Interviewer: The target is bacterial pyridoxine/pyridoxamine 5'-phosphate oxidase: MASQRPDMPPFGEADLLDDPVELFGRWYELARERTPLPEAVCLATVGAGGMPDVRMVLLKGFDARGFRFFTGEGSAKGVQLARHPHAALVFYWRELDRQVRVRGAVERVPGEEADEYFAARPRESKIGAWSSPQSRPLRDRADLDARVAEIEDRFAEGGPIPRPPHWGGYRVVPESIEFWQGQVGRLHDRLRYSREGSTGPWSRERLGP

The starting minibinder is: RDYYDYIEDAFYYFMDNDSRYEVEDIYLFRYGDSYLFAVYYRYNGGYRDVNRIFIDPYGEVYLADSDDFFYYSRKFERR

Backbone model:
């Protein structure tokens, strides 16, 4: 009885690479071709009293150092990461019936790196970043519209728009990466890489479905 | 296959024809009665990044800014 999906590439121990970030890259290249928003990822953080919190963010680069995203530092996630610098990520690519789960410590992206990323944003995105009150309350929609108009006027001359002081990047430095491939009969393939800390050698194991 | 050149032109228009952008790949997706194009590029040779171009059912072309998930900005005006 075949337990692997005939309509999907097989995935097993023979497909594993020594570096799980390189394996992620292989999976991500296929996801870029097959799913409309592969960079969408759920970020889990730890809130006050140990309460978990989650929201969607966009993956904005990855390499051996980890998985990078950008946000306002005064946002709820930014405050939570400052207090408890650990996170989990989960990617779900429906069209591939694949998930990737990442857990690890979180580092701030250096300012020069954040500046370079911000410079590449479309103008409308830059204005939005300047206009955001970072989860602080507004009186109504007209209050937000007024902030946008003020920022638009500030940058009306069309010159470079600098990165706002409260806007920056975060990197999840992986200590665990699990690859999940949906299969027939709920016999899904689950292969997990783990290491101690951020610099140790990777070990790997199959997990029960 | 002529959509690749058209979508590439629209991308460069939305990015103010800044020569630091280099388009690498464009992938087409259906999105209801609309089309969504994922435009993969590099800025100054940096990380591979993506912006999207949305064509609505009436043929209007917009930049769909990925930073905000579902933000649509200005229309493409071919020159």
């Amino acid at each position: 009885m075949a337990s692997q999906r005939p309509d999907m590439p097989p995935f097993g121990e023979a497909d594993l690479l020594d570096d799980p970030v390189e394996l992620f890259g292989r999976w991500y290249e296929l996801a870029r071709e097959r799913t409309p928003l592969p960079e969408a990822v759920c970020l889990a953080t730890v809130g006050a009293g140990g309460m978990p919190d989650v929201r969607m963010v966009l993956l904005k680069g990855f390499d051996a150092r980890g998985f990078r995203f950008f946000t306002g530092e005064g946002s709820a996630k930014g405050v939570q990461l400052a207090r408890h610098p650990h996170a989990a990520l989960v990617f779900y690519w429906r069209e591939l019936d694949r998930q990737v789960r990442v857990r690890g410590a979180v580092e701030r992206v250096p300012g020069e790196e954040a500046d370079e990323y911000f410079a590449a944003r479309p103008r409308e995105s830059k204005i939005g970043a300047w206009s955001s009150p970072q989860s602080r309350p507004l009186r109504d929609r007209a209050d937000l519209d007024a902030r946008v108009a003020e920022i638009e006027d500030r940058f009306a001359e069309g010159g470079p728009i600098p990165r706002p002081p409260h806007w920056g990047g975060y990197r999840v430095v992986p200590e665990s990466i699990e690859f999940w491939q949906g299969q027939v009969g709920r016999l899904h393939d689950r292969l997990r890489y783990s290491r101690e800390g951020s610099t140790g050698p990777w070990s790997r194991e199959r997990l029960g479905p | 296959r002529d959509y690749y050149d058209y979508i590439e032109d629209a991308f460069y228009y939305f990015m103010d024809n800044d020569s630091r952008y280099e388009v690498e790949d464009i992938y087409l997706f259906r999105y209801g009665d609309s089309y969504l194009f994922a435009v993969y590029y590099r800025y100054n040779g940096g990380y591979r990044d993506v912006n999207r171009i949305f064509i609505d059912p009436y043929g209007e072309v917009y930049l769909a800014d990925s930073d905000d998930f579902f933000y649509y900005s200005r229309k493409f005006e071919r020159r």

Designer: Nothing here is measured; all structures and effects on binding are a model's predictions.

Interviewer: Does the first step, Y27F/D67H, improve binding?

Designer: Yes, predicted binding improves, making this the parent. Binder F27 keeps the tyrosine's packing against target R32 and E33. In the binder's second helix, H67 trades salt bridges to target K60 and R121 for packing against target F70, Y117 and W167, hydrogen-bonding to Y117. A ring may suit that aromatic patch, but neither mutation is isolated.

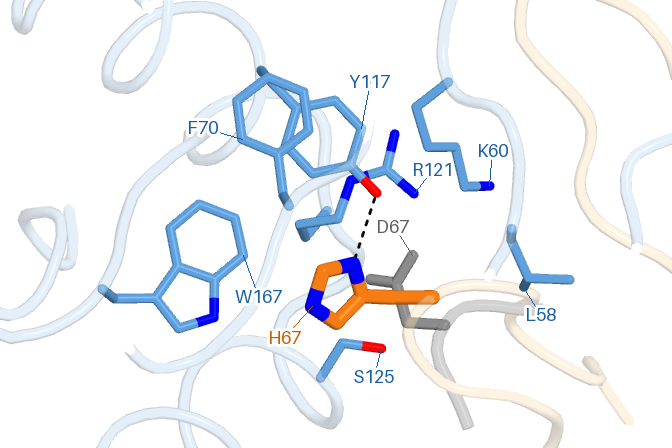
D67H near target K60, F70, Y117, R121 and W167, with the old side chain gray, the new orange and target residues blue. Throughout, dashed lines are the polar contacts of just the one model drawn; the discussion ignores those that don't recur across predictions.

Interviewer: Is F69L/F70L favourable or unfavourable?

Designer: Neither; it looks neutral in the model, so the parent stays. The binder's rings touch target M56 and L37, while the shorter leucines make no steady contact. Those contacts seem dispensable here.

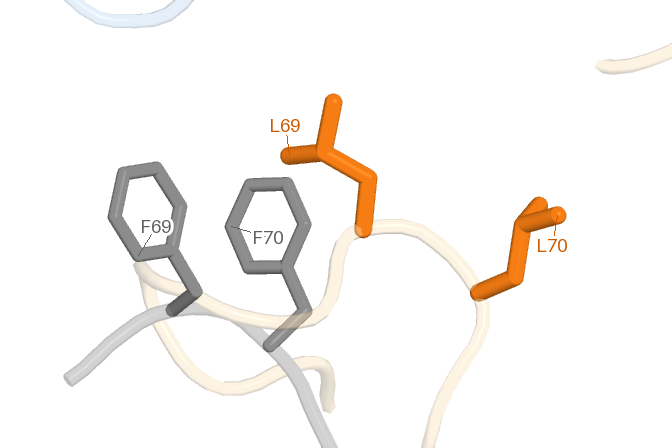
F69L/F70L, with the old binder laid onto the new pose.

Interviewer: Claim: F27S/F70Y binds better than the parent. Agree or disagree?

Designer: Disagree; it is predicted to bind worse. Binder Y70 still meets target L37, but S27 only grazes target R32 and leaves E33. Serine is probably too small to cover their side chains, though Y70 may share the blame.

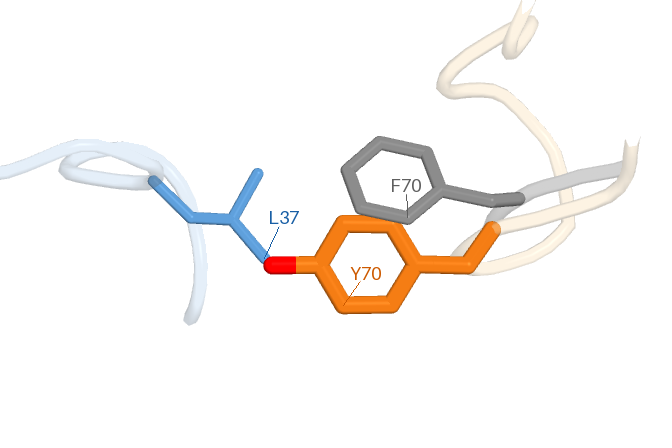
F70Y beside target L37.

Interviewer: What's H67D/Y71H likely to do?

Designer: Likely nothing, so the parent stands. Binder D67 loses the aromatic packing but keeps a hydrogen bond to target Y117, and H71 lets go of target E124 and S125. That weakens the case for histidine driving the first gain.

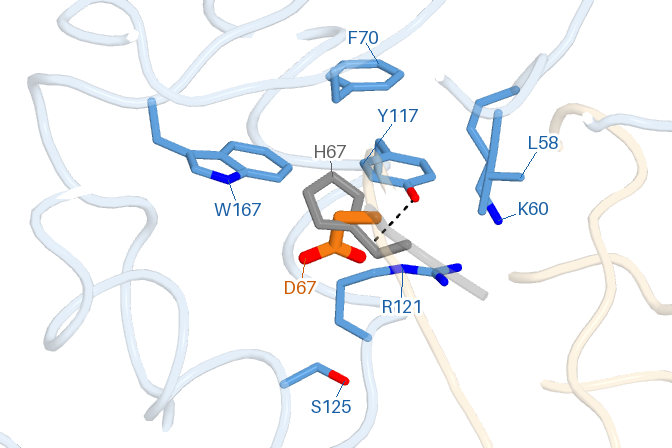
H67D near target F70, Y117 and W167.

Interviewer: Does A10L/Y21F/R48S improve on the parent?

Designer: Yes, computed binding improves, and it becomes the parent. Binder L10 has no steady target contact, and F21 stays against target A120 without tyrosine's backbone hydrogen bond. S48 sacrifices a salt bridge to target E29 but removes a positive charge beside target R32, which now pairs with binder E24. Relieved repulsion is plausible, though the mutations come together.

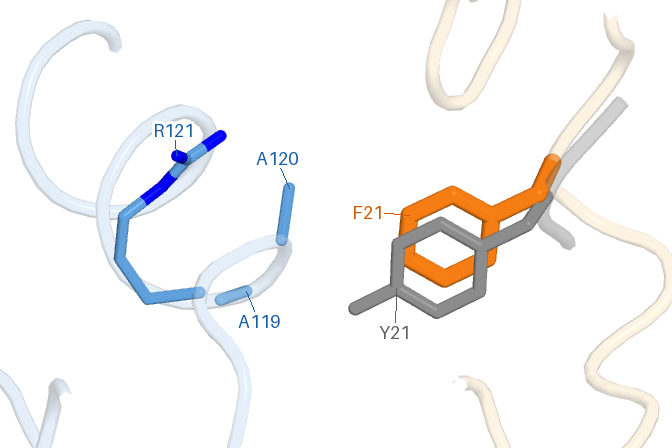
Y21F beside target A119, A120 and R121.

Interviewer: Is D49V/D65N/R74K favourable or unfavourable?

Designer: Strongly unfavourable in the prediction, with no reliable pose. In the parent, binder D49 pairs with target K60 and R121, D65 also pairs with R121, and R74 touches target E124. Removing both acids probably leaves that basic patch without partners.

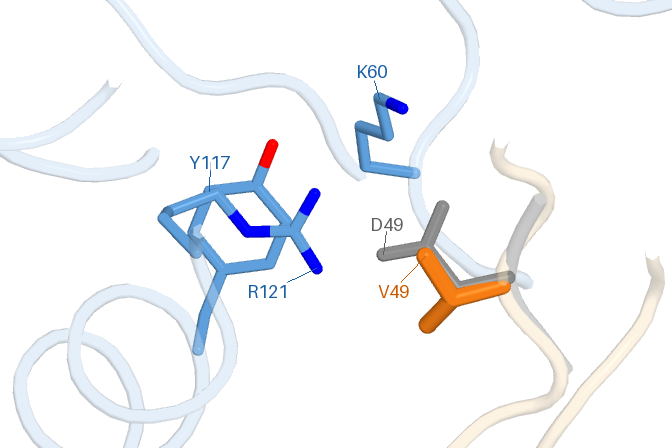
D49V laid onto the earlier pose, near target K60, Y117 and R121.

Interviewer: Claim: Y40Q/Y41D/F69M is the better binder. Agree?

Designer: Disagree; predicted binding is far worse, and the model cannot place it confidently. The parent's Y40 rests against target R32, its Y41 hydrogen-bonds to target R121, and its F69 covers a hydrophobic patch around target L37. Losing neighbouring strand tyrosines might also unsettle the binder's sheet.

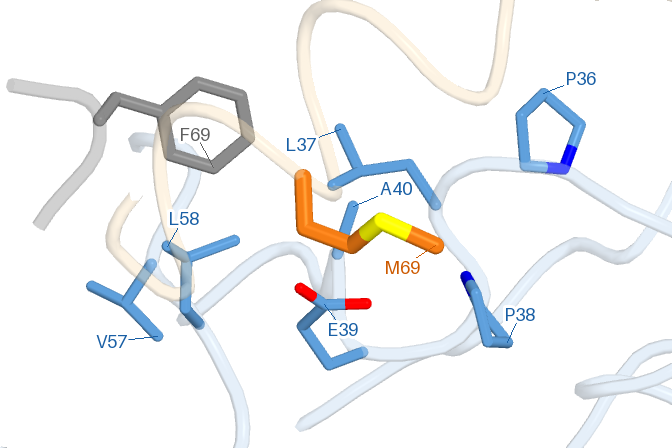
F69M laid onto the earlier pose, near target P36, L37, A40 and L58.

Interviewer: What's M15I/Y47N likely to do?

Designer: Likely diminish binding. Binder I15 loses methionine's contact with target P122. The binder's loop residue Y47 lies against target G61, F62, D63 and R68, hydrogen-bonding to D63, R65 and R171. Asparagine manages only G61 packing and a bond to R68, presumably lacking the reach.

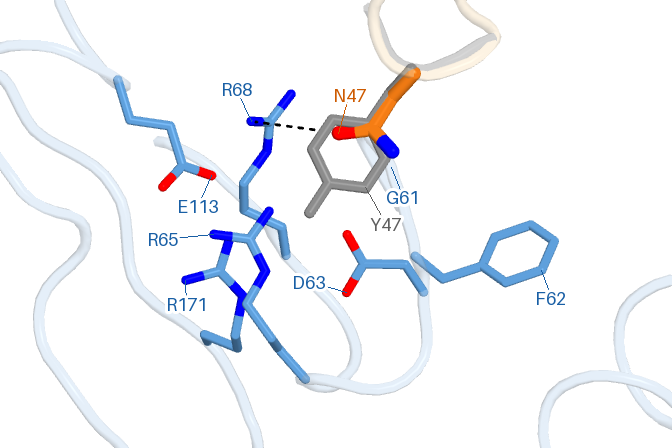
Y47N near target G61, D63, R65, R68 and R171.

Interviewer: Does F27K/Y47S/H67D improve binding?

Designer: No, modelled binding declines sharply. Binder K27 gains a salt bridge to target E33 but leaves R32, S47 merely brushes target R68, and D67 retains only target W167. Since D67 is tolerated earlier, I suspect the lost rings at 27 and 47.

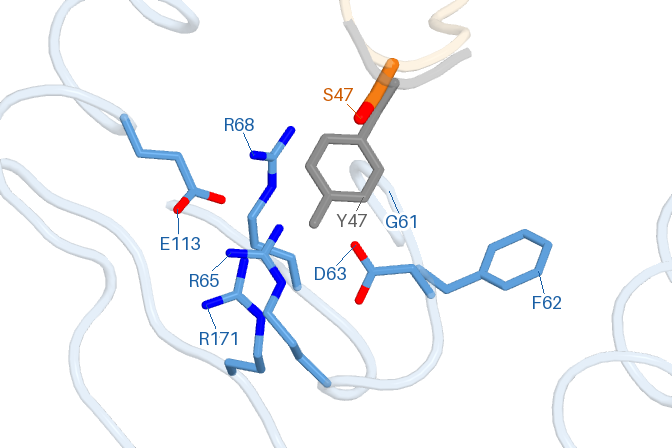
Y47S near target G61, D63, R65, R68 and R171.

Interviewer: Is Y41I/Y47N favourable or unfavourable?

Designer: Very unfavourable by prediction, with no trustworthy pose. Isoleucine cannot reproduce binder Y41's hydrogen bond to target R121, and Y47's network is sacrificed again. N47 retains a pose alongside M15I, which hints that Y41 matters too.

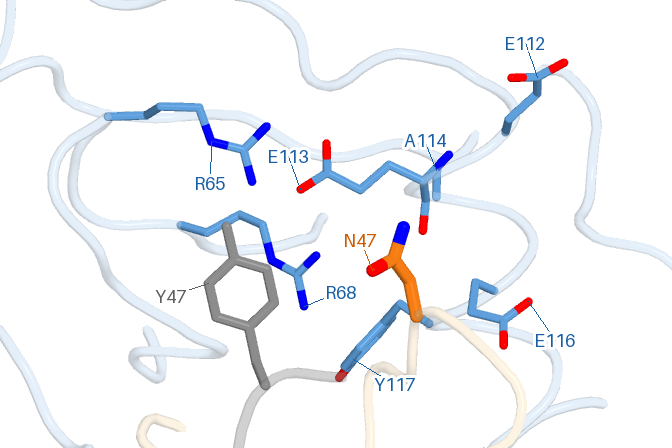
Y47N laid onto the earlier pose, near target R65, R68, E113 and E116.

Interviewer: Claim: R52D/D68N/R74M beats the parent. Agree?

Designer: Disagree; it is expected to bind worse. Binder R52 loses its bonds to target E39 and the P36 backbone, D68 its bonds to target T71 and K77, and R74 its contact with target E124. No replacement makes steady contact, and a short acid seems a poor partner for E39.

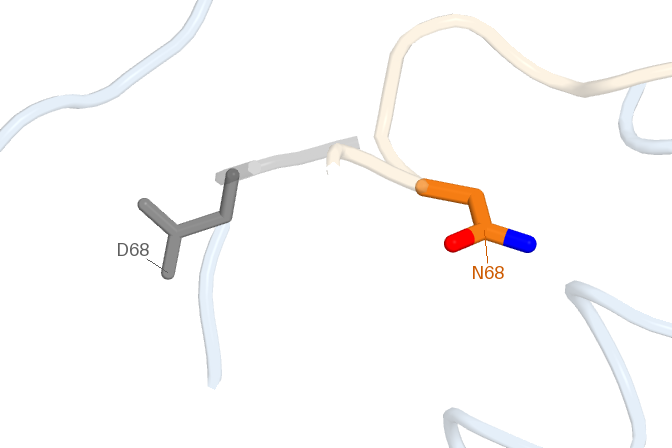
D68N, with the old binder laid onto the new pose.

Interviewer: What's M15S/F29Y/R52A likely to do?

Designer: Likely diminish binding greatly, and the pose shifts. Binder S15 still touches target P122, but A52 loses arginine's contacts. Where binder F29 spans target E33 through P36, Y29 reaches only P36. The added hydroxyl may fit poorly, although the shift obscures the cause.

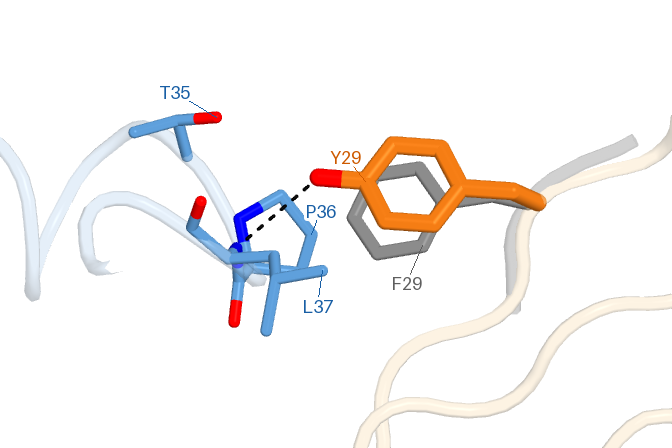
F29Y near target T35, P36 and L37, with the old binder laid onto the new pose.

Interviewer: Does F21L/N44H improve binding?

Designer: No, predicted binding declines. Binder L21 no longer settles against target A120, and H44 loses asparagine's hydrogen bond to target E116. Either loss could weaken the hold on that target helix.

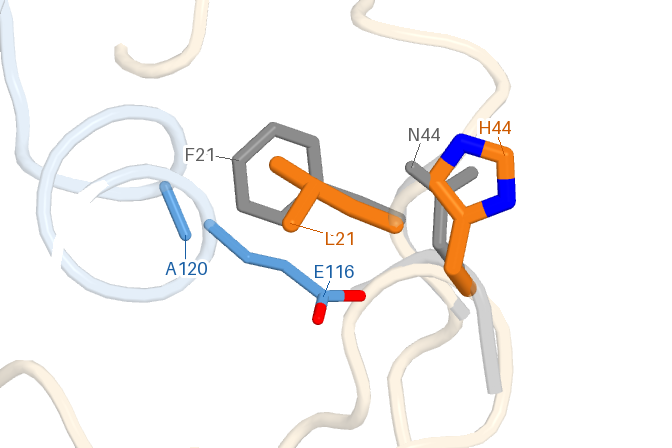
N44H and F21L near target E116 and A120.

Interviewer: Is F21Y/D68F favourable or unfavourable?

Designer: Neither; it computes as neutral, and the parent stays. Binder Y21 regains its hydrogen bond to the target's A120 backbone, while F68 exchanges bonds to target T71 and K77 for packing on L37. Either ring seems acceptable at 21.

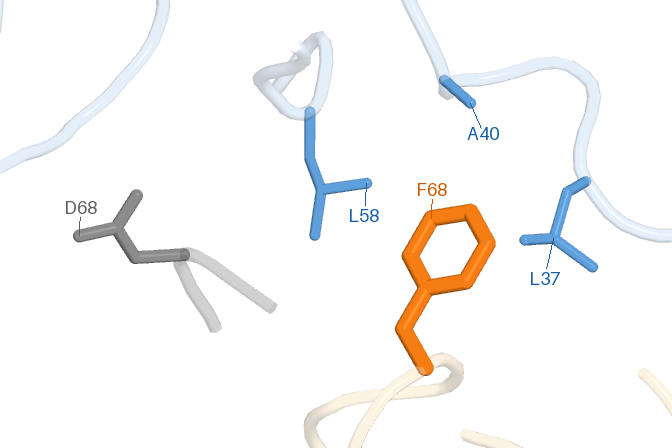
D68F near target L37, A40 and L58, with the old binder laid onto the new pose.

Interviewer: Claim: F27Y/R52Y/H67D binds better. Agree?

Designer: Disagree; the prediction is about equal, so it isn't kept. Binder Y27 preserves the packing on target R32 and E33, while D67 leaves the aromatic patch. Binder Y52 hydrogen-bonds to target E39 and the L37 backbone, suggesting that reach and hydrogen bonding can substitute for arginine's charge.

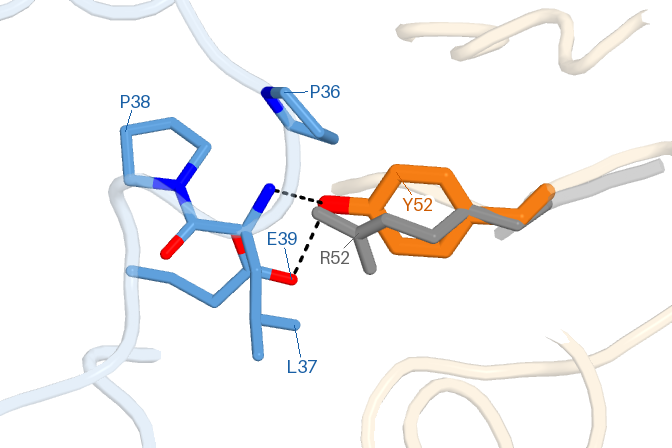
R52Y beside target P36, L37, P38 and E39.

Interviewer: What's Y43A/S48T/S66P likely to do?

Designer: Likely diminish binding substantially. Binder Y43 covers target E116, A119 and A120, whereas alanine hardly reaches A120. Binder T48 has no steady contact. P66 touches target L58 but loses serine's backbone hydrogen bond to target K60. Binder Y41's bond to target R121 also disappears, so the damage seems to spread.

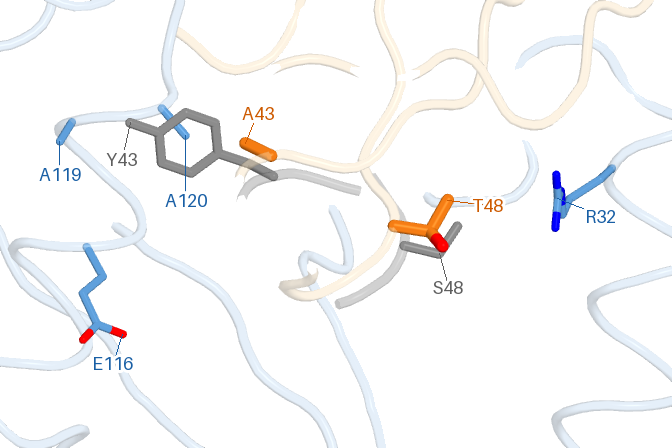
Y43A and S48T near target R32, E116, A119 and A120.

Interviewer: Does D16G/S73P/R78A improve binding?

Designer: Yes, predicted binding improves, and this becomes the parent. All three sit in binder loops, and none of the new residues steadily touches the target. Elsewhere, binder S66 gains target E39 while binder D65 loses its salt bridge to target R121. The contacts don't explain the gain; altered loop shape is one possibility.

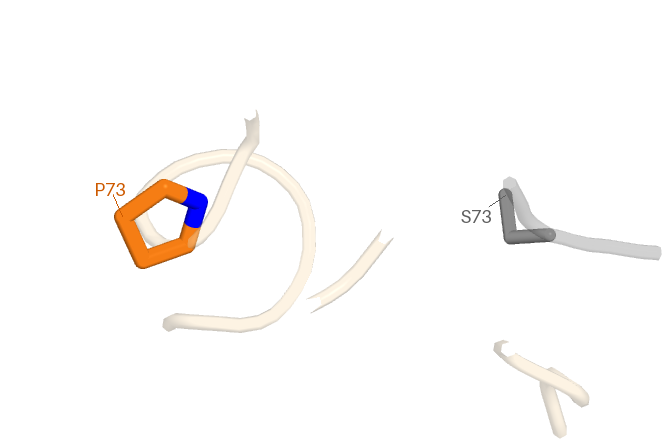
S73P, with the old binder laid onto the new pose.

Interviewer: Is Y43K/F70Y favourable or unfavourable?

Designer: Unfavourable in the model. Binder K43 keeps only target A120, forming no salt bridge with E116. Binder Y70 loses phenylalanine's packing on target L37, A40 and M56. Lysine may be too narrow to cover the helix, and a hydroxyl may suit the hydrophobic patch poorly.

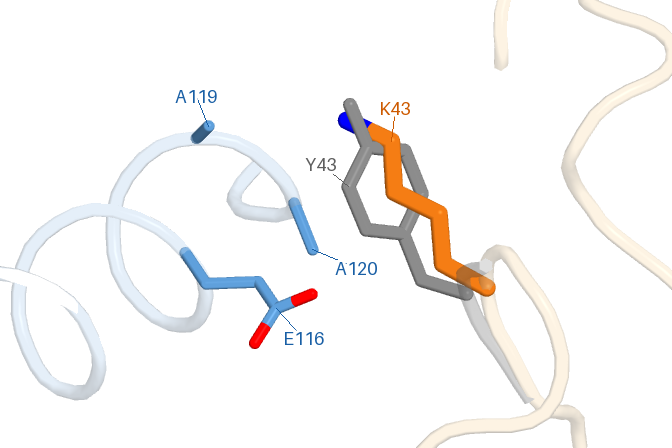
Y43K near target E116, A119 and A120.

Interviewer: Which design comes out best overall?

Designer: The one combining Y27F/D67H, A10L/Y21F/R48S and D16G/S73P/R78A. It has a confident modelled interface and is predicted to bind far better than the start.

Its sequence is: RDYYDYIEDLFYYFMGNDSRFEVEDIFLFRYGDSYLFAVYYRYNGGYSDVNRIFIDPYGEVYLADSHDFFYYPRKFEAR

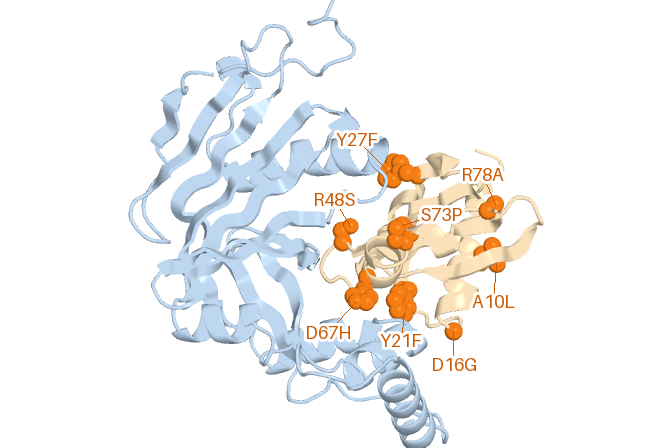
The final complex, with the target pale blue, the binder pale orange and side chains differing from the start as orange spheres.

Interviewer: What does this target want from a binder?

Designer: The predictions favour broad aromatic coverage, though mutations always come in groups, so individual roles are inferred. On the binder, keep phenylalanine or tyrosine at 21 against target A120 and at 27 against target R32 and E33. Keep F29 along target E33 through P36, Y41 bonding to target R121, Y43 over target A119 and A120, and Y47 reaching target D63, R65 and R171.

They also favour an acid at binder 49 for target K60 and R121, probably another at 65, and a long hydrogen-bond donor at 52, arginine or tyrosine, for target E39. Binder 67 and 68 look more permissive, and 69 and 70 accept phenylalanine or leucine near target L37.

They argue against shrinking the rings on the binder's strands or at 47, neutralising both acids, or putting a short residue at 52. More tentatively, avoid tyrosine at binder 29 or 70 and positive charge beside target R32.